Mutational analysis of a minibinder against a Pseudolysinimonas DUF3263 protein

The target was a DUF3263 domain-containing protein from Pseudolysinimonas, and the sequence used may represent one domain of it. The binding site was largely helical, with an arginine-rich stretch beside a patch of tyrosine, glutamine and alanine side chains.

Target sequence: MSTPHPAEPPSTELDETELRLLAFERAWADRVGNREAAIRAEFGVSSARYYQMLYTLIDSPIAVRHDPLLVRRLQRLRDSRRRARARPFTSNTQDVND

Starting design: SEEDERAEKAEEGVGILMDFASGYIKSPEELRALLGAVDPSFADRLDALLEEFTKKAKAEGLTLPQVFRDNMEEALDKIFDN

Backbone model:
Amino acid sequence: MSTPHPAEPPSTELDETELRLLAFERAWADRVGNREAAIRAEFGVSSARYYQMLYTLIDSPIAVRHDPLLVRRLQRLRDSRRRARARPFTSNTQDVND
Amino acid sequence: SEEDERAEKAEEGVGILMDFASGYIKSPEELRALLGAVDPSFADRLDALLEEFTKKAKAEGLTLPQVFRDNMEEALDKIFDN
């Protein structure tokens, strides 16, 4: 099975699904309503699959170049969640776990 | 709503699972604890998947995080989709 050529220029463009992911995130910032249903209506996937695609996309250098403000904001939200999970409140009793 | 709560839990759980698959979370025990903190059912479903994926990792000579990366869609479906 050969790779598709020349249909995929290397690393300079997002594909259609990736563009739709960014557009959906860009538009969702001020919406209220059922996010799970909106994801299914737009992408036909579960929320879990959607977030896997989104989190993969925001680590792409192409995505960072394409929409750096949005992509870096999403990265900061993910990184903030990582830090919150790793840093419970500590009193001065014993070592915090590294 | 229940759908919104489920979506928020899925968002958090997927991030945790991807962090394990990338090595940011170091151990399956930590993975289980973090998923269980989001929703106990995620940890329960992870238990069955860990048994399967550990066998696959051993059989194929791969690390457990690699098996998760290679089979992420199955893992997402089995842990979060219900």

The starting design, an 82-residue minibinder, engaged the site mainly through its first and fourth helices. Its Glu11, Val14, Met18, Met72, Leu76 and Phe80 lay against the target surface formed by Ala48, Tyr51, Gln52 and Tyr55, while its Asp19 made salt bridges with the target's Arg82 and Arg85. All structures and binding effects described here were computed rather than measured, and they may be mistaken. Each step was made on, and compared with, the best design up to that point, termed the current lead.

The first step combined Ile16→Phe with Leu76→Phe and was predicted to destabilize the complex. In the starting design, Ile16 had packed against the target's Arg85, and Leu76 against its Ala48 and Gln52. The variant could not be placed reliably on the target. Aromatic rings may have been too bulky at one or both positions, and neither mutation was kept.

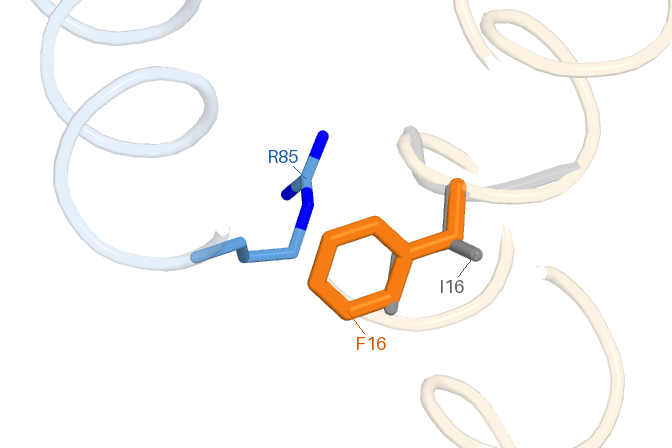
Ile16→Phe beside the target's Arg85, overlaid on the earlier design's pose, with the old side chain gray, the new one orange and target residues blue. Here and below, any dashes link polar atoms that lie close in one sampled model; some don't hold up in repeat predictions, and the text doesn't count them.

Asp19→Leu with Leu76→Ile was predicted to destabilize the complex severely, and again no dependable binding pose emerged. Leucine could not reproduce the salt bridges from Asp19 to the target's Arg82 and Arg85, whereas isoleucine preserved the size and hydrophobicity of Leu76. The lost charge was thus the likelier cause, although this step did not separate the two.

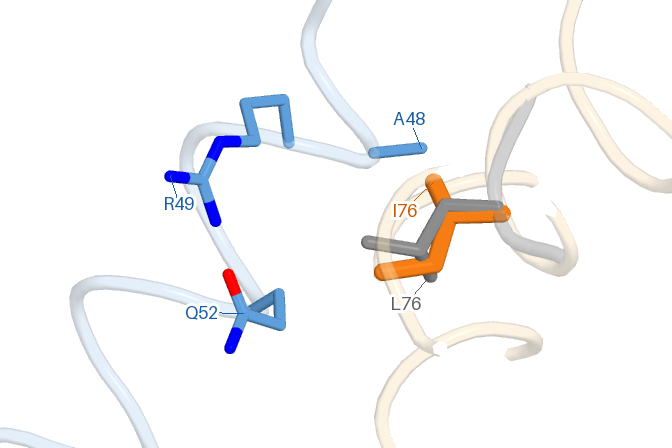
Leu76→Ile, overlaid on the earlier design's pose, with the target's Ala48, Arg49 and Gln52.

Gly15→Met and Ala37→Lys together were predicted to stabilize the complex greatly. Gly15, in the first helix, had only grazed the target's Tyr55 and Arg85, but methionine packed against Tyr55, Arg78 and Arg81. Binder position 37 made no lasting contact in either form. The gain plausibly came from filling an empty space with a long side chain, though replacing glycine also tends to steady a helix and the lysine may have contributed. This variant became the current lead.

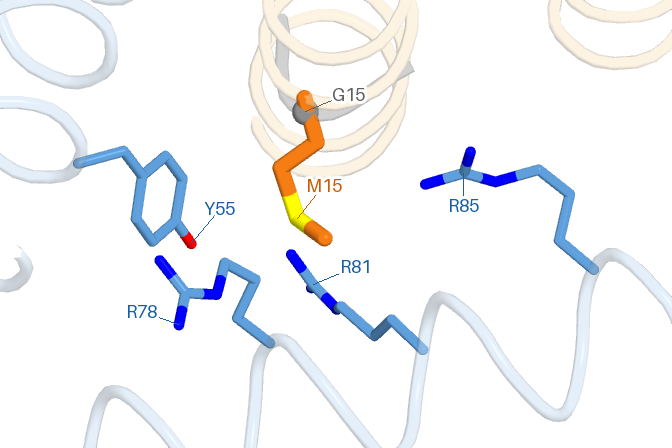
Gly15→Met among the target's Tyr55, Arg78, Arg81 and Arg85.

For Asp4→Met with Glu12→Leu, the prediction was a strongly destabilized complex. Asp4 had scarcely reached the target's Gly33, and methionine found no regular partner. Leu12 packed against the target's Arg81 but gave up the salt bridge from Glu12 to Arg85, suggesting that hydrophobic contact was a poor substitute for charge pairing here. The binder's Glu3 and Arg6 also lost their contacts with the target's Asn34 and Glu36, respectively. Both mutations were discarded.

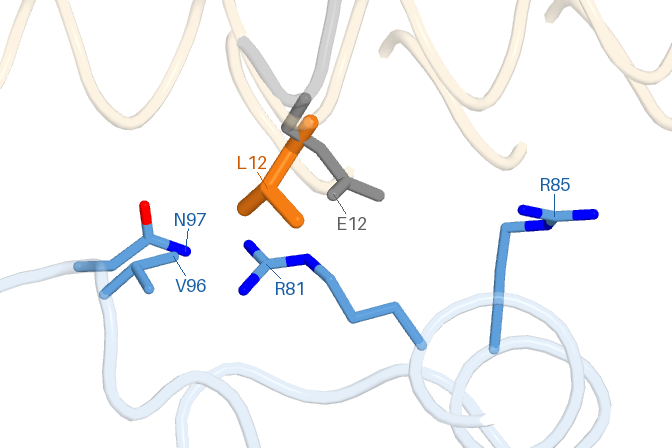
Glu12→Leu with the target's Arg81, Arg85, Val96 and Asn97.

The next step, Glu30→Gln with Asp70→Ala, was predicted to stabilize the complex. Neither position, in the second and fourth helices respectively, held a persistent contact with the target before or after, so the contacts did not explain the result. Both mutations were carried into the current lead.

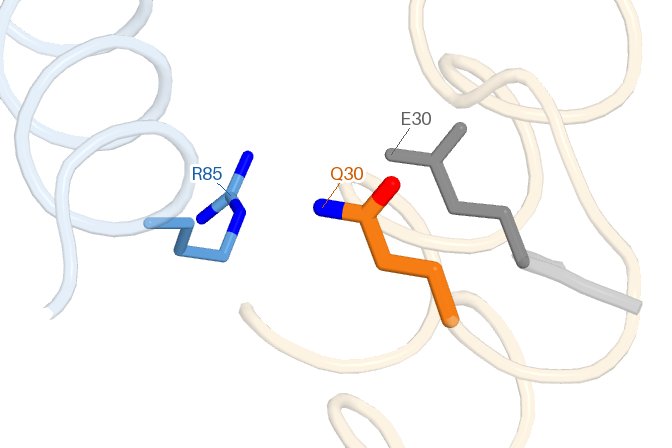
Glu30→Gln and the target's Arg85.

Glu3→Gln with Leu76→Ile left the predicted stability about the same. Gln3 formed a hydrogen bond with the target's Asn34, against which Glu3 had packed. Ile76 retained leucine's contacts with the target's Ala48, Arg49 and Gln52, although the binder's Met18 no longer packed against Gln52. This apparent tolerance of isoleucine further implicated Asp19→Leu in the earlier loss. The current lead was retained.

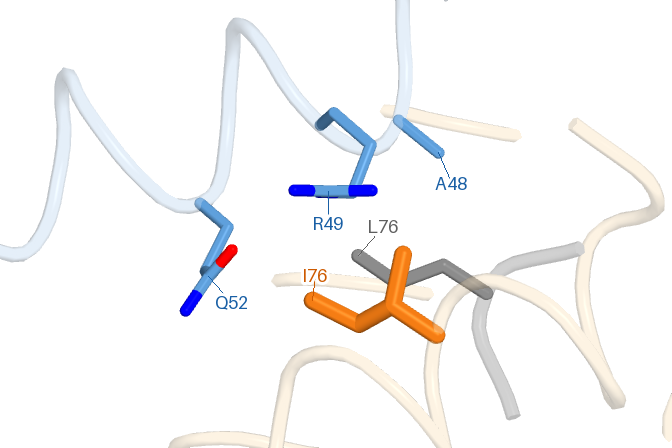
Leu76→Ile against the target's Ala48, Arg49 and Gln52.

Leu50→Glu was predicted neither to stabilize nor to destabilize the complex appreciably. This third-helix position had no sustained contact with the target as either residue. Elsewhere, the binder's Glu73 lost its packing and salt bridge with the target's Arg49, which suggested that this pairing mattered little. The mutation was not adopted.

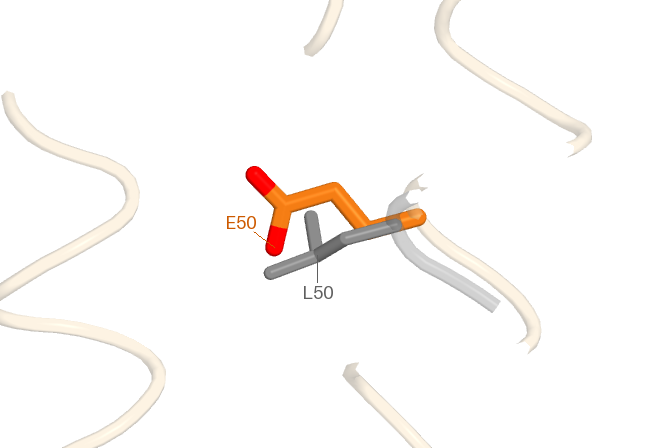
Leu50→Glu, with no target residue near enough to be drawn.

When Val14→Arg was paired with Leu34→Lys, a large destabilization was predicted. Val14 had nestled among the target's Ala48, Tyr51 and Gln52, and the binder's Leu34 had rested against the target's Arg85. The variant yielded no trustworthy pose and was set aside. Arginine may have been too large and polar for the valine's place, and lysine may have been repelled by Arg85; either could have accounted for the loss.

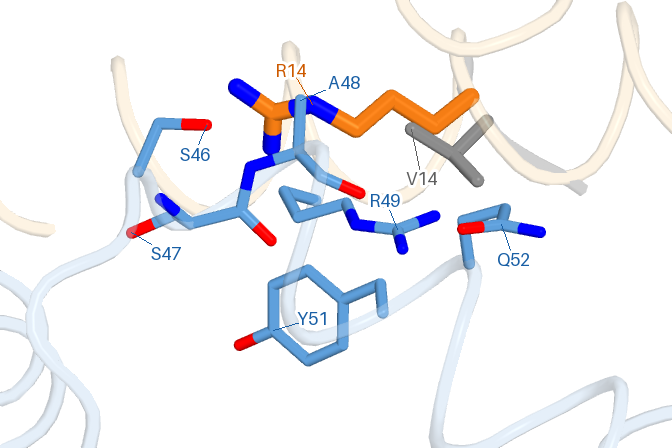
Val14→Arg, overlaid on the earlier design's pose, near the target's Ala48, Tyr51 and Gln52.

Glu12→Phe, made alone, was predicted to destabilize the complex markedly. In the current lead, Glu12 formed salt bridges with the target's Arg81 and Arg85, whereas phenylalanine only packed against Arg81. The binder's Leu76 also lost contact with the target's Arg49. As with leucine earlier, a nonpolar side chain appeared unable to replace a carboxylate between these arginines, and glutamate was kept.

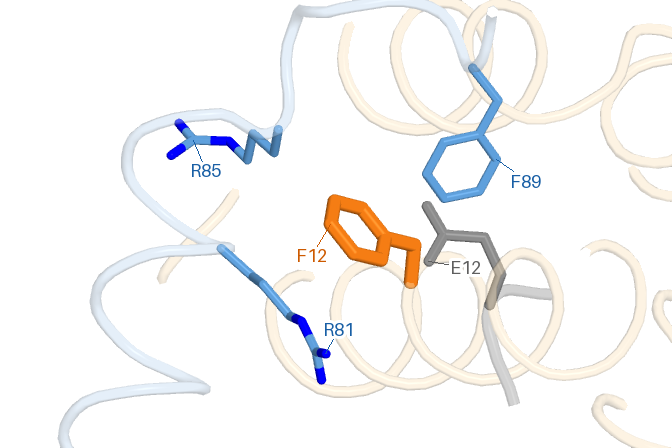
Glu12→Phe with the target's Arg81, Arg85 and Phe89.

Met15→Glu with Leu76→Asn was predicted to destabilize the complex substantially. Glu15 hydrogen-bonded to the target's Tyr55, packed against Tyr55 and Arg81, and formed salt bridges with Arg81 and Arg85. However, it lacked methionine's contact with Arg78, and the binder's Glu12 lost its own bridges to Arg81 and Arg85, so the new acid seemed merely to compete with the old one. Asn76 exchanged leucine's packing against the target's Ala48, Arg49 and Gln52 for a hydrogen bond to Gln52. Either mutation could have been responsible, and neither was retained.

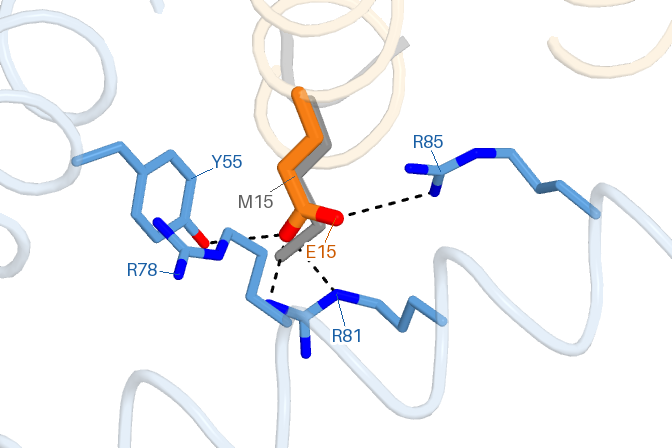
Met15→Glu among the target's Tyr55, Arg78, Arg81 and Arg85.

A sharply destabilized complex was predicted for Leu34→Pro. Proline still packed against the target's Arg85, as leucine had, but the binder's Val14 and Leu76 lost their contacts with the target's Gln52 and Arg49, respectively. Proline lacks the backbone hydrogen-bond donor that a helix uses, so it probably distorted the second helix and disturbed the wider binding face. Leucine remained in the current lead.

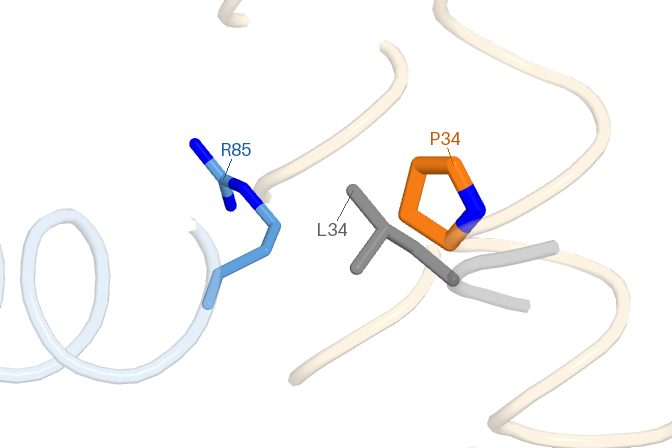
Leu34→Pro beside the target's Arg85.

The single mutation Ala7→Leu was predicted to stabilize the complex. Alanine had made only marginal contact with the target's Tyr51, whereas leucine packed against Arg35, Glu36 and Tyr51. The larger side chain presumably filled a gap, meeting the aromatic ring and the aliphatic portions of the two charged residues. This variant became the current lead.

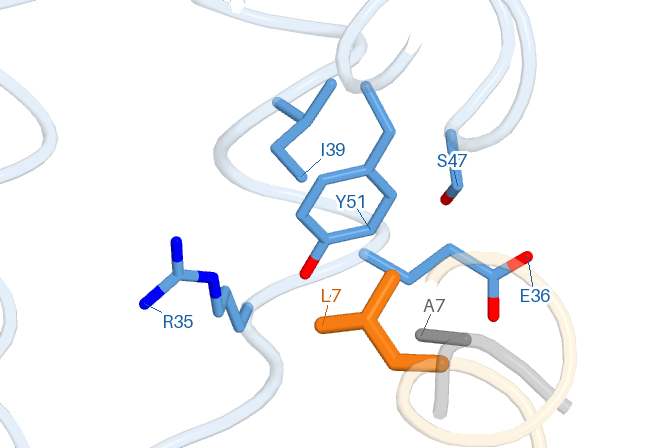
Ala7→Leu with the target's Arg35, Glu36, Ile39, Ser47 and Tyr51.

Glu11→Trp with Leu76→Gln was predicted to destabilize the complex greatly, and no credible pose was obtained. Glu11 had packed against the target's Tyr51 and Tyr55 and hydrogen-bonded to Tyr55, an arrangement that a bulky indole was unlikely to preserve. Glutamine, like asparagine earlier, put a polar amide where Leu76 had packed against the target's Ala48, Arg49 and Gln52. The two effects could not be disentangled, and the variant was dropped.

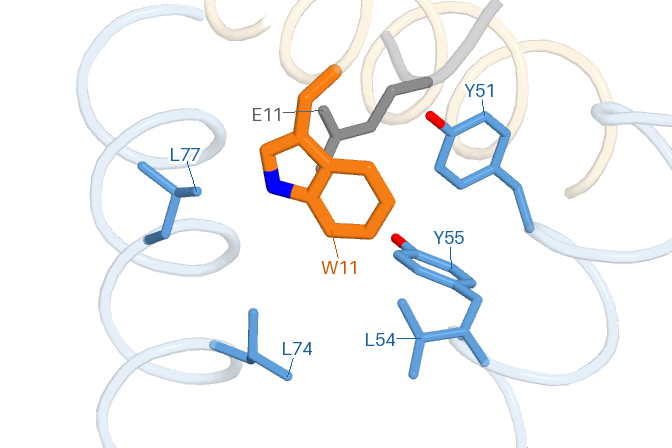
Glu11→Trp, overlaid on the earlier design's pose, near the target's Tyr51, Leu54, Tyr55, Leu74 and Leu77.

With Met15→Gln and Asp81→Asn, predicted stability was essentially unchanged. Met15 had packed against the target's Tyr55, Leu77, Arg78 and Arg81; glutamine kept the contacts with Tyr55 and Arg78 and added a hydrogen bond to Arg85. Binder position 81, in a loop, had no consistent target contact in either form. Position 15 therefore seemed to need a long, uncharged side chain rather than a strictly hydrophobic one. The current lead stood.

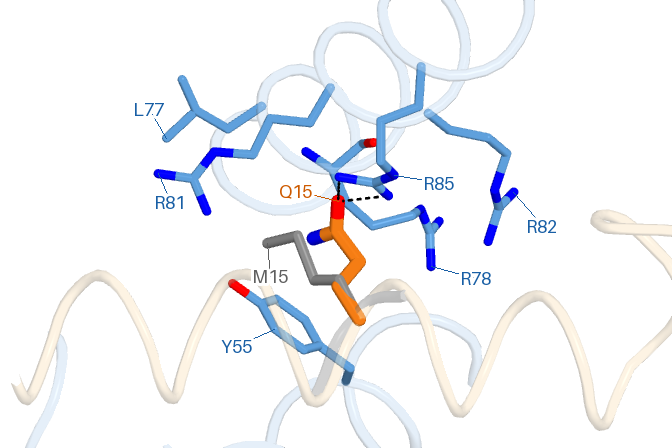
Met15→Gln with the target's Tyr55, Leu77, Arg78, Arg81, Arg82 and Arg85.

Arg6→Glu made little difference to the predicted stability of the complex. The salt bridge from Arg6 to the target's Glu36 disappeared and Glu6 found no replacement, while the binder's Glu12 gained packing against the target's Arg85. That even a charge reversal was tolerated suggested that this bridge contributed little. The mutation was not carried forward.

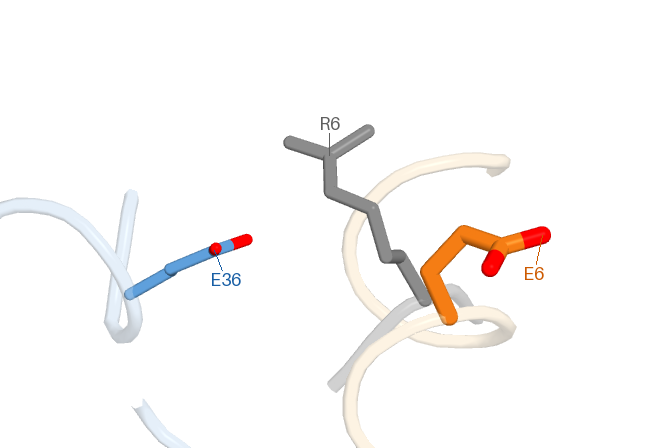
Arg6→Glu and the target's Glu36.

Ala10→Trp was predicted to destabilize the complex heavily. Alanine had lightly brushed the target's Ser47 and Tyr51, whereas tryptophan packed against Glu36 and Ser47, and the binder's Glu3 gained a hydrogen bond to the target's Asn34. These added contacts did not explain the loss, though the ring may have been too large for the space. Alanine was kept.

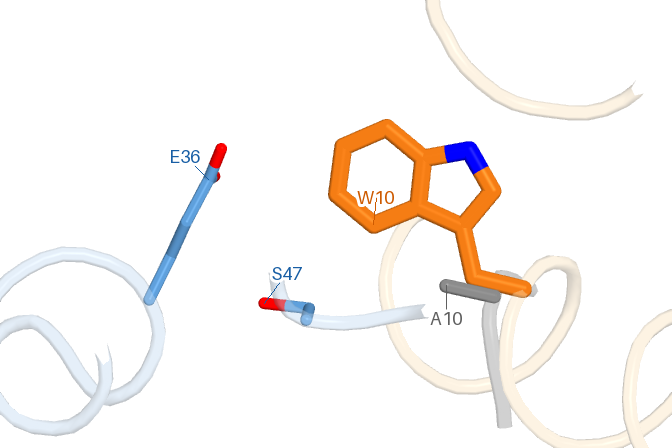
Ala10→Trp against the target's Glu36 and Ser47.

The best design overall was the one obtained with Ala7→Leu, which also carried Gly15→Met, Glu30→Gln, Ala37→Lys and Asp70→Ala. Its interface was modelled with confidence, and it was predicted to form a far more stable complex than the starting design.

Final design: SEEDERLEKAEEGVMILMDFASGYIKSPEQLRALLGKVDPSFADRLDALLEEFTKKAKAEGLTLPQVFRANMEEALDKIFDN

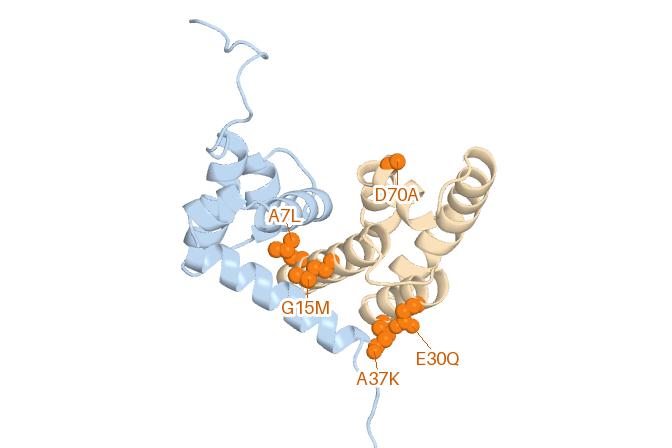
The whole final complex, with the target pale blue, the binder pale orange and side chains that differ from the start shown as orange spheres.

Taken together, the predictions favored a binder whose first helix combined close packing with well-placed acids. The preferred packing residues were leucine at position 7, against the target's Arg35, Glu36 and Tyr51, and a long, uncharged residue such as methionine or glutamine at position 15, against its Tyr55 and Arg78. Glutamate was favored at position 12, facing the target's Arg81 and Arg85, and probably aspartate at position 19, facing Arg82 and Arg85. On evidence from paired mutations only, the predictions also supported keeping the binder's Glu11 beside the target's Tyr55, with Val14 and a leucine or isoleucine at position 76 against the Ala48 and Gln52 patch. The salt bridges from the binder's Arg6 and Glu73 appeared dispensable.

The predictions most clearly disfavored a nonpolar residue at binder position 12, tryptophan at position 10 and proline at position 34. Less certainly, they argued against aromatic bulk at positions 11, 16 and 76, positive charge at 14 and 34, a competing acid at 15, loss of the acid at 19, and polar amides at 76.